Fitting a nanobody to a bacterial cold shock domain

The surface this nanobody covered was a patch of strands on a cold shock domain-containing protein from Bradyrhizobium, with exposed phenylalanines bordered by charged side chains and loops. All structures and binding effects described here were computed, and none were measured.

The target sequence: MNGGKLRFYDETRGFGFIKCDDGTGDEFVHATAFQRSEIKPAIGLRLSFERAELPDGRTRAVKLRLEIA

The starting nanobody: QVQLVESGGGLVQAGGSLRLACIASGRTSSLFNMAWFRQAPGKEREFVAAIRLIIGSAYYGESVKGRFTISRDNAKNTVYLQMNRLKPEDTAVYFCAADTIPGGYMTRESQADFWGQGTQVTVSS

A model of the two together, with the target as the first chain:
């Protein structure tokens, strides 16, 4: 399972980046992933997520869940 | 419509340094990633380094990791490649590439939407 911390979010354009715990860098996330998961985006949120593959082989985060201690 | 223009190539002795620049013009607000690729004579085009323009995070090919640094200046729509400790094996035409897909790094040439004309880098022993 993939986990990370939301470190950037642009409310106007509706996307952000999650800094991944596994050291692979930043994963892209669209506002619709937050909407479908019923999570309000906020910088610093800890999230678990799945990666969905785009047609060109790149990925984005989907199916977000809050990682609460 | 985006145009990419590379500069900074040239001849350098092994162990030396060069800094390449790639200036983007046109509809640059649509760009998400920029990258450098290189092609030596008789070889396939090879991934060198990529950067996500919005957050500035970078990813490097294994052969250049630790020696090259990709960076950006969004105010100038410019991406740089600082190349240190150059080797004869780094001799190639270096191409700037850009895409409009918000996602992972642009590490494959098939992912690029726009290309520059290339700049020659020659490293003599």
């Amino acid at each position: 399972m993939n986990g990370g911390k939301l470190r950037f979010y642009d409310e106007t354009r509706g996307f952000g980046f999650i800094k991944c715990d596994d050291g692979t860098g930043d994963e892209f996330v669209h506002a619709t992933a937050f909407q479908r998961s019923e999570i309000k985006p906020a910088i610093g949120l800890r999230l678990s997520f799945e990666r969905a593959e785009l047609p060109d082989g790149r990925t984005r985060a989907v199916k977000l869940r809050l990682e609460i201690a | 419509q985006v145009q990419l223009v590379e500069s900074g190539g040239g001849l350098v002795q092994a162990g030396g340094s060069l800094r390449l620049a790639c200036i983007a013009s046109g509809r640059t607000s649509s760009l998400f990633n920029m990258a450098w690729f290189r092609q030596a004579p008789g070889k396939e085009r090879e991934f060198v380094a990529a950067i996500r323009l919005i957050i500035g995070s970078a990813y490097y090919g294994e052969s250049v990791k630790g020696r090259f640094t990709i960076s950006r200046d969004n105010a100038k729509n410019t991406v740089y490649l600082q190349m240190n400790r150059l080797k004869p094996e780094d001799t190639a035409v270096y191409f700037c590439a850009a895409d409009t897909i918000p996602g992972g790094y642009m590490t494959r040439e098939s992912q690029a939407d726009f290309w520059g004309q290339g700049t020659q880098v020659t490293v003599s022993s």

Residues are numbered sequentially along each chain, without an antibody numbering scheme. At the start, the binder's three binding loops, CDR1 to CDR3, lay across the target's Phe8, Phe15, Phe17 and Phe28 and reached its Asp26, Asp56 and Arg58. Each round mutated the best design so far, called the parent.

Round 1 changed isoleucine 55 to tryptophan in CDR2, with aspartate 99 to glutamine and glycine 103 to tyrosine in CDR3. Carrying these mutations, the binder was predicted to bind less well than the parent. Ile55 had rested against the target's Phe8, Phe17 and Asp26, Asp99 had formed a salt bridge with its Arg58, and Gly103 had only grazed the surface. The variant had no reliable pose, so crowding and the lost charge were both possible causes.

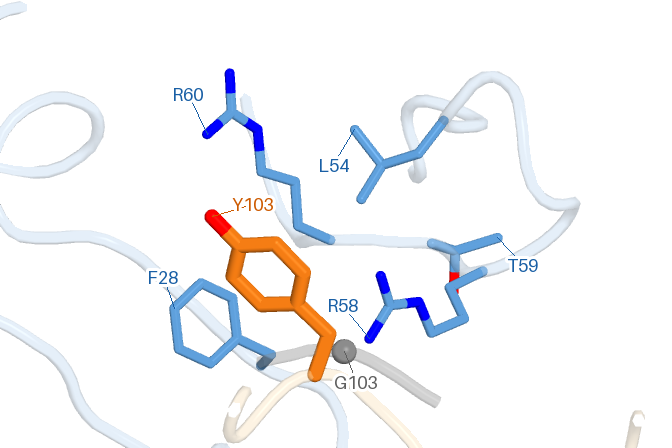
Glycine 103 to tyrosine near the target's Phe28, Arg58 and Thr59, with the old side chain gray, the new one orange and target residues blue. Only one of the repeated predictions is pictured each time, with dashes for its possible hydrogen bonds; the description keeps to bonds found in a majority of the models.

Round 2 tried isoleucine 55 to serine and serine 57 to glycine, both in CDR2. For this variant, predicted binding deteriorated. Ser57 had only brushed the target's Arg7 and Asp26, while small, polar serine seemed a poor substitute for Ile55 against aromatic rings. No dependable pose emerged to check this.

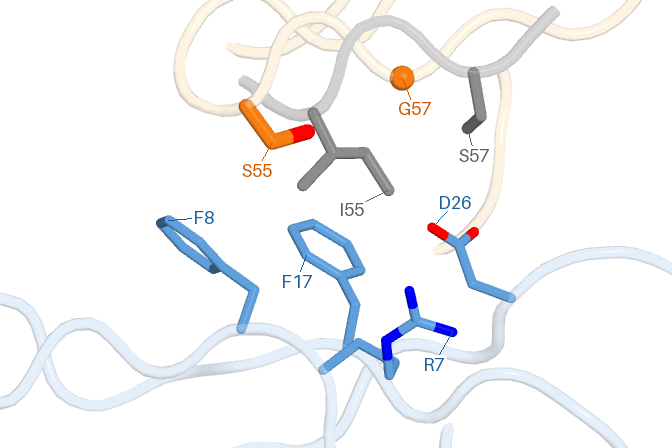
Isoleucine 55 to serine and serine 57 to glycine, with the target's Arg7, Phe8, Phe17 and Asp26.

Round 3 combined phenylalanine 32 to tyrosine and asparagine 33 to aspartate in CDR1 with arginine 108 to isoleucine in CDR3. Relative to the parent, the set seemed to disfavor complex formation. Phe32 had lain against the target's Phe15, and the other two had made only glancing contact. With the new pose uncertain, the added hydroxyl could not be separated from the charge changes.

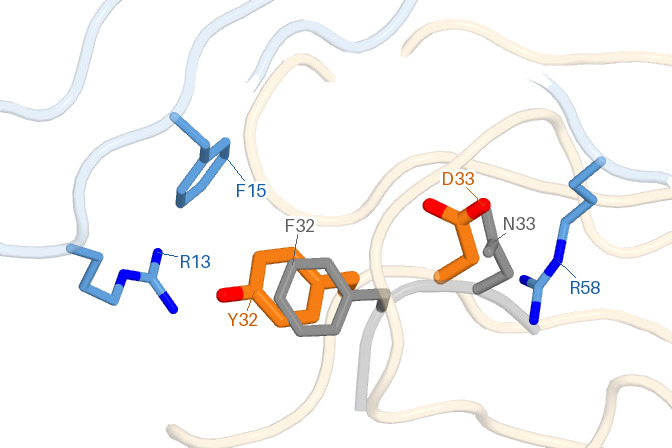
Phenylalanine 32 to tyrosine and asparagine 33 to aspartate, with the target's Arg13, Phe15 and Arg58.

Round 4 brought arginine 52 to asparagine in CDR2, isoleucine 55 to aspartate, and isoleucine 101 to histidine in CDR3. These mutations compromised predicted affinity. Arg52 had leaned on the target's Phe17 and hydrogen-bonded to its Asp26 backbone, while Ile101 had met its Arg58. The variant could not be placed reliably, though an aspartate at 55 might have been repelled by the target's Asp26.

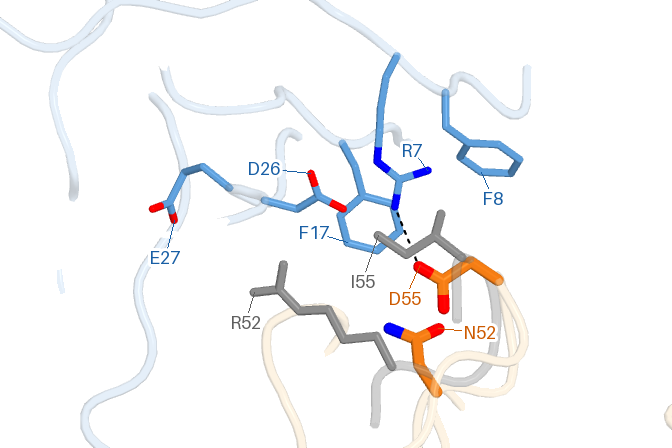
Isoleucine 55 to aspartate and arginine 52 to asparagine, with the target's Phe8, Phe17 and Asp26.

Round 5 changed only glycine 104 to alanine, in CDR3. This variant lost predicted affinity. The glycine's backbone had hydrogen-bonded to the target's Arg58, and the alanine version found no convincing pose. The loop may have needed a bend or a close approach that a methyl group obstructed.

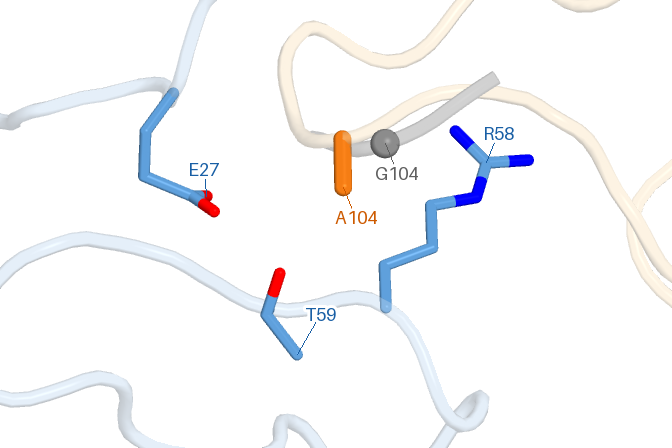
Glycine 104 to alanine beside the target's Glu27, Arg58 and Thr59.

Round 6 introduced arginine 52 to isoleucine, plus proline 102 to phenylalanine and methionine 106 to phenylalanine in CDR3. The computed effect was favorable for binding, and this became the parent. Ile52 stayed against the target's Phe17 but gave up the hydrogen bond to its Asp26 backbone, which the binder's Tyr105 now engaged. Phe102 kept proline's contact with the target's Phe28 and also reached its Arg13, while position 106 remained marginal. A hydrocarbon side chain plausibly suited Phe17, but no mutation could be credited alone.

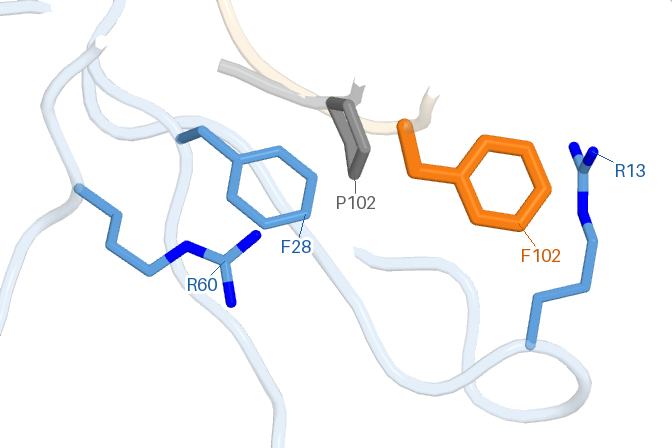
Proline 102 to phenylalanine among the target's Arg13, Phe28 and Arg60.

Round 7 tested isoleucine 55 to methionine alone. Carrying it, the binder was predicted to be severely impaired, and had no trustworthy pose. Methionine is also hydrophobic, so the site formed by the target's Phe8, Phe17 and Asp26 apparently depended on isoleucine's compact, branched shape.

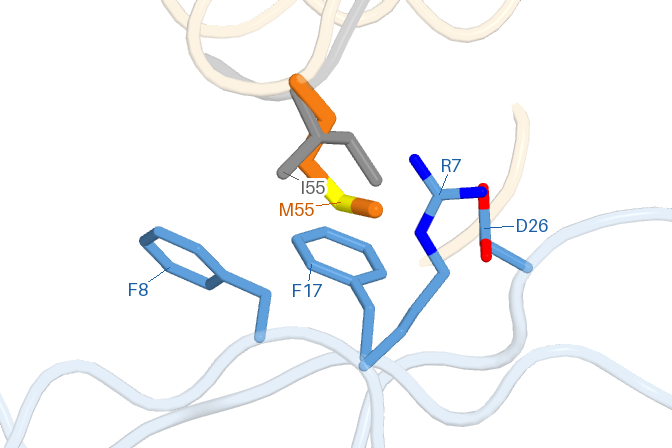
Isoleucine 55 to methionine, with the target's Phe8, Phe17 and Asp26.

Round 8 changed threonine 100 to arginine in CDR3 and returned phenylalanine 102 to proline. For this variant, predicted binding improved, and it became the parent. Pro102 sat against the target's Phe15 and Phe28, where phenylalanine had met Arg13 and Phe28. Proline can stack on aromatic rings and stiffen a loop, which may have helped. Neither threonine nor arginine at 100 held a steady target contact, leaving that mutation's share unexplained.

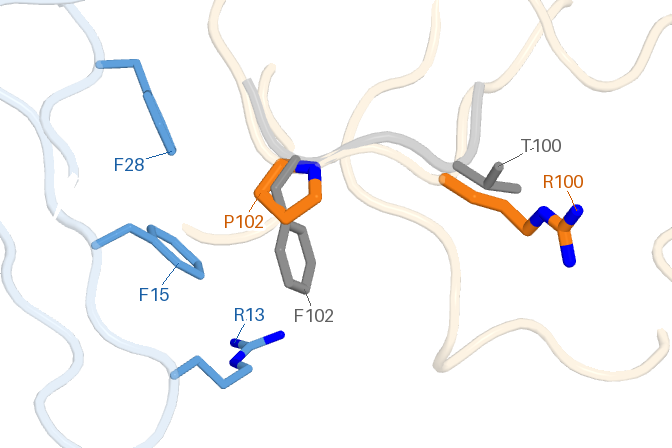
Phenylalanine 102 to proline and threonine 100 to arginine, with the target's Arg13, Phe15 and Phe28.

Round 9 tried phenylalanine 32 to methionine, serine 57 to aspartate and arginine 108 to threonine. Relative to the parent, they seemed to strongly disfavor complex formation. By now Ser57 hydrogen-bonded to the target's Asp26 and Arg108 to its Asp56 backbone, while Phe32 still met its Phe15. No reliable pose remained, and the lost ring, the shortened side chain at 108 or two neighboring acids could each have contributed.

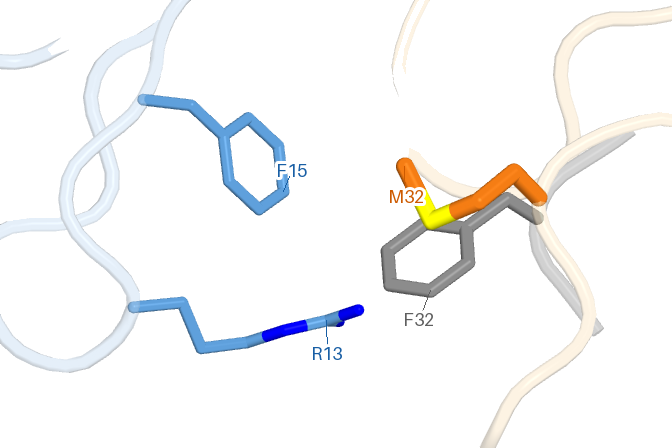
Phenylalanine 32 to methionine near the target's Arg13 and Phe15.

Round 10 combined phenylalanine 32 to aspartate, isoleucine 52 to valine and serine 57 to asparagine. The mutations sharply compromised predicted affinity, leaving the pose unresolved. The old side chains had met the target's Phe15, Phe17 and Asp26, respectively, so reduced hydrophobic cover for the rings was one plausible cause.

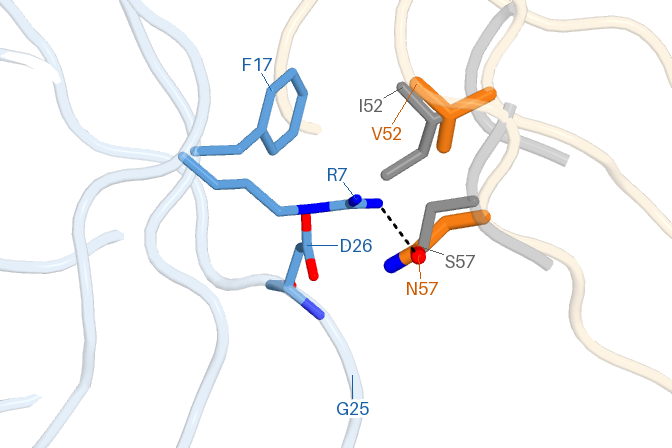
Serine 57 to asparagine and isoleucine 52 to valine, with the target's Phe17, Gly25 and Asp26.

Round 11 paired isoleucine 55 to proline with tyrosine 105 to arginine in CDR3. The variant lost a great deal of predicted affinity and had no credible pose. Proline could have distorted CDR2 at the aromatic patch, while arginine removed a ring that had lain on the target's Gly25 and hydrogen-bonded to its Asp26 backbone.

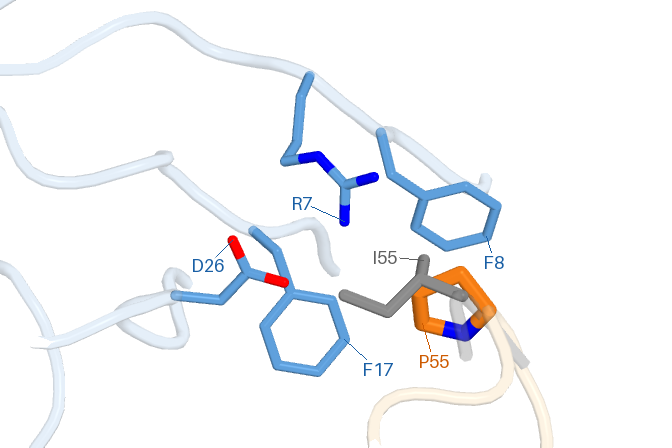
Isoleucine 55 to proline, with the target's Phe8, Phe17 and Asp26.

Round 12 changed asparagine 33 to methionine alone. The computed effect was highly unfavorable for binding, with no settled pose. Asn33 had scarcely reached the target's Arg58, so its contacts did not explain the drop. It may have supported the binder's own loops.

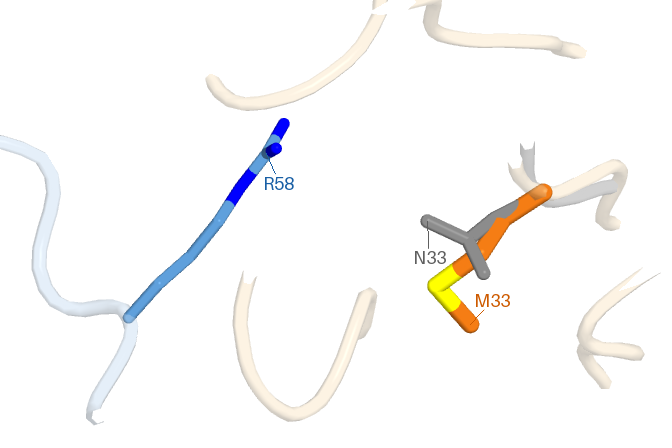
Asparagine 33 to methionine near the target's Arg58.

Round 13 changed tyrosine 105 to histidine. Carrying it, the binder was predicted to bind less well. Histidine hydrogen-bonded to the target's Thr24 backbone in place of tyrosine's contacts with Gly25 and Asp26. Elsewhere, the binder's Ser57, Ile101 and Pro102 picked up contacts with the target's Arg7, Arg58 and Arg60, respectively, while Gly104 lost its bond to Arg58. These gains apparently did not make up for tyrosine's reach and broader ring.

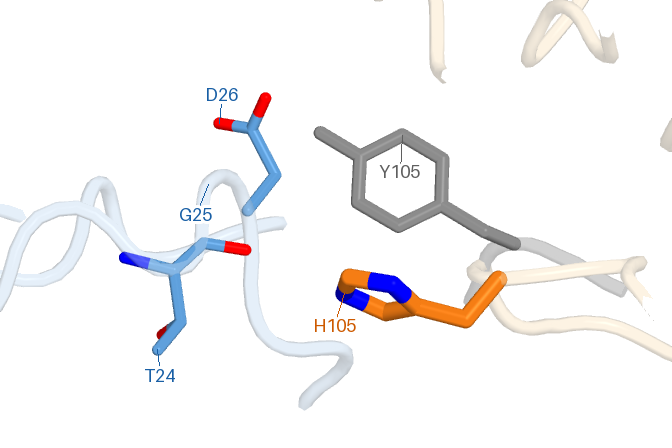
Tyrosine 105 to histidine beside the target's Thr24, Gly25 and Asp26.

Round 14 tried isoleucine 54 to leucine and isoleucine 55 to valine in CDR2, with glutamine 111 to arginine in CDR3. For this variant, predicted binding deteriorated greatly. Leu54 extended from the target's Phe8 to its Phe15 and Phe17, and Val55 kept isoleucine's partners while adding the target's Arg7. Gln111 had hydrogen-bonded to the target's Asp56 backbone and rested on its Arg58. Arg111 formed a salt bridge with Asp56 but brought positive charge close to Arg58, a repulsion that may have outweighed the new contacts.

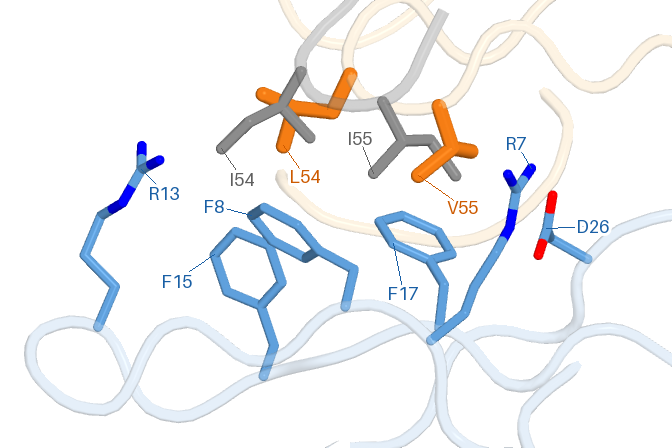
Isoleucine 55 to valine and isoleucine 54 to leucine, with the target's Arg7, Phe8, Phe15 and Phe17.

Round 15 tested isoleucine 52 to valine by itself. Relative to the parent, it seemed to heavily disfavor complex formation. Valine still touched the target's Phe17, and the binder's Ile54 and Gln111 gained packing, but Tyr105 lost its bond to the target's Asp26 backbone, which the binder's Tyr59 took up. One less carbon may have been enough to shift how the binder sat.

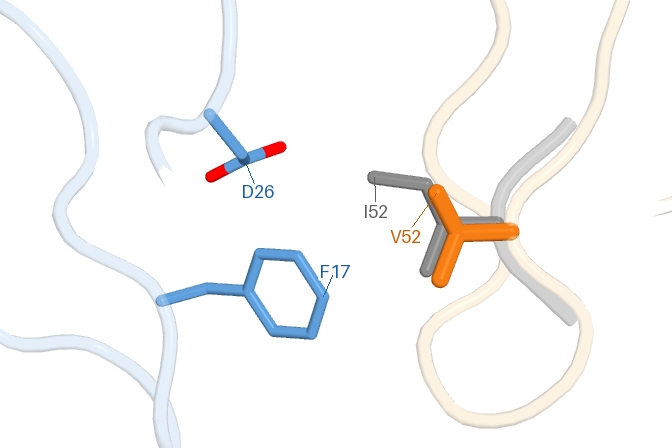
Isoleucine 52 to valine, with the target's Phe17 and Asp26.

Round 16 returned phenylalanine 106 to methionine. The mutation boosted predicted affinity and was kept. Both side chains only skimmed the target's Arg58, so contacts did not explain the gain. It did suggest that round 6 had improved despite Phe106.

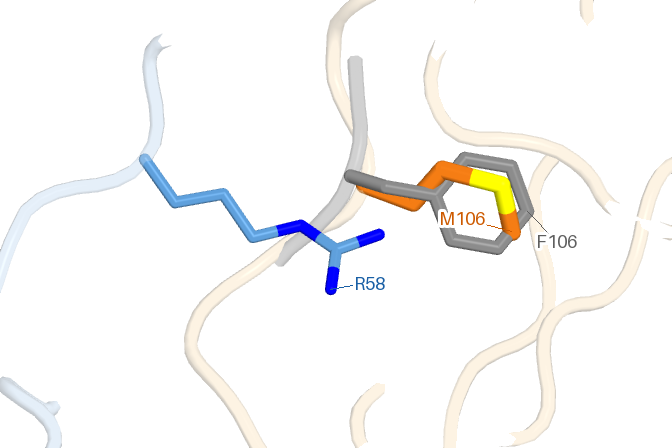
Phenylalanine 106 to methionine near the target's Arg58.

That design was the best overall, with a confident modelled interface and far better predicted binding than the start. It retained only arginine 52 to isoleucine and threonine 100 to arginine.

The final sequence: QVQLVESGGGLVQAGGSLRLACIASGRTSSLFNMAWFRQAPGKEREFVAAIILIIGSAYYGESVKGRFTISRDNAKNTVYLQMNRLKPEDTAVYFCAADRIPGGYMTRESQADFWGQGTQVTVSS

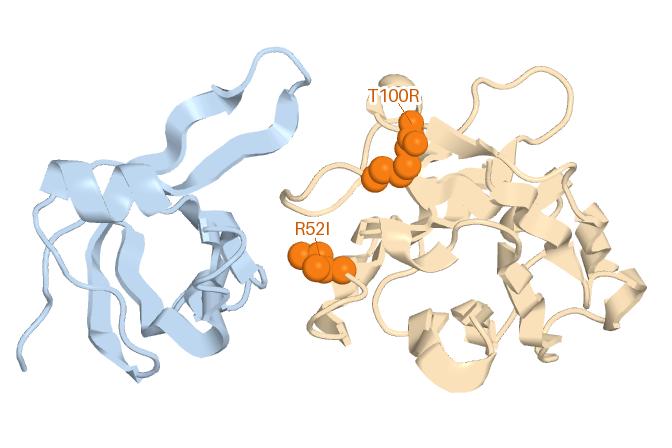
The final complex, with the target pale blue, the binder pale orange and side chains that differ from the start as orange spheres.

For this target, the predictions favor closely fitted hydrophobic cover over the exposed phenylalanines. The binder's Phe32, Ile52, Ile54, Ile55 and Pro102 supplied it, and isoleucine at 52 and 55 resisted even conservative replacement. Around that core, they favor a small hydrogen-bonding Ser57 at the target's Asp26, and Tyr105 along its Gly25 and Asp26 backbone. On the charged edge, the final model paired the binder's Asp99 with the target's Arg58, Arg108 with its Glu53, and neutral Gln111 with its Asp56 backbone.

The predictions also favor keeping Asn33, Gly104 and Met106, each of which beat an alternative in a single-mutation comparison. With less certainty, since these came in combinations, they argue against polar residues on the aromatic patch, acids beside the target's Asp26 and positive charge near its Arg58. Extra contacts alone did not reliably improve predicted binding.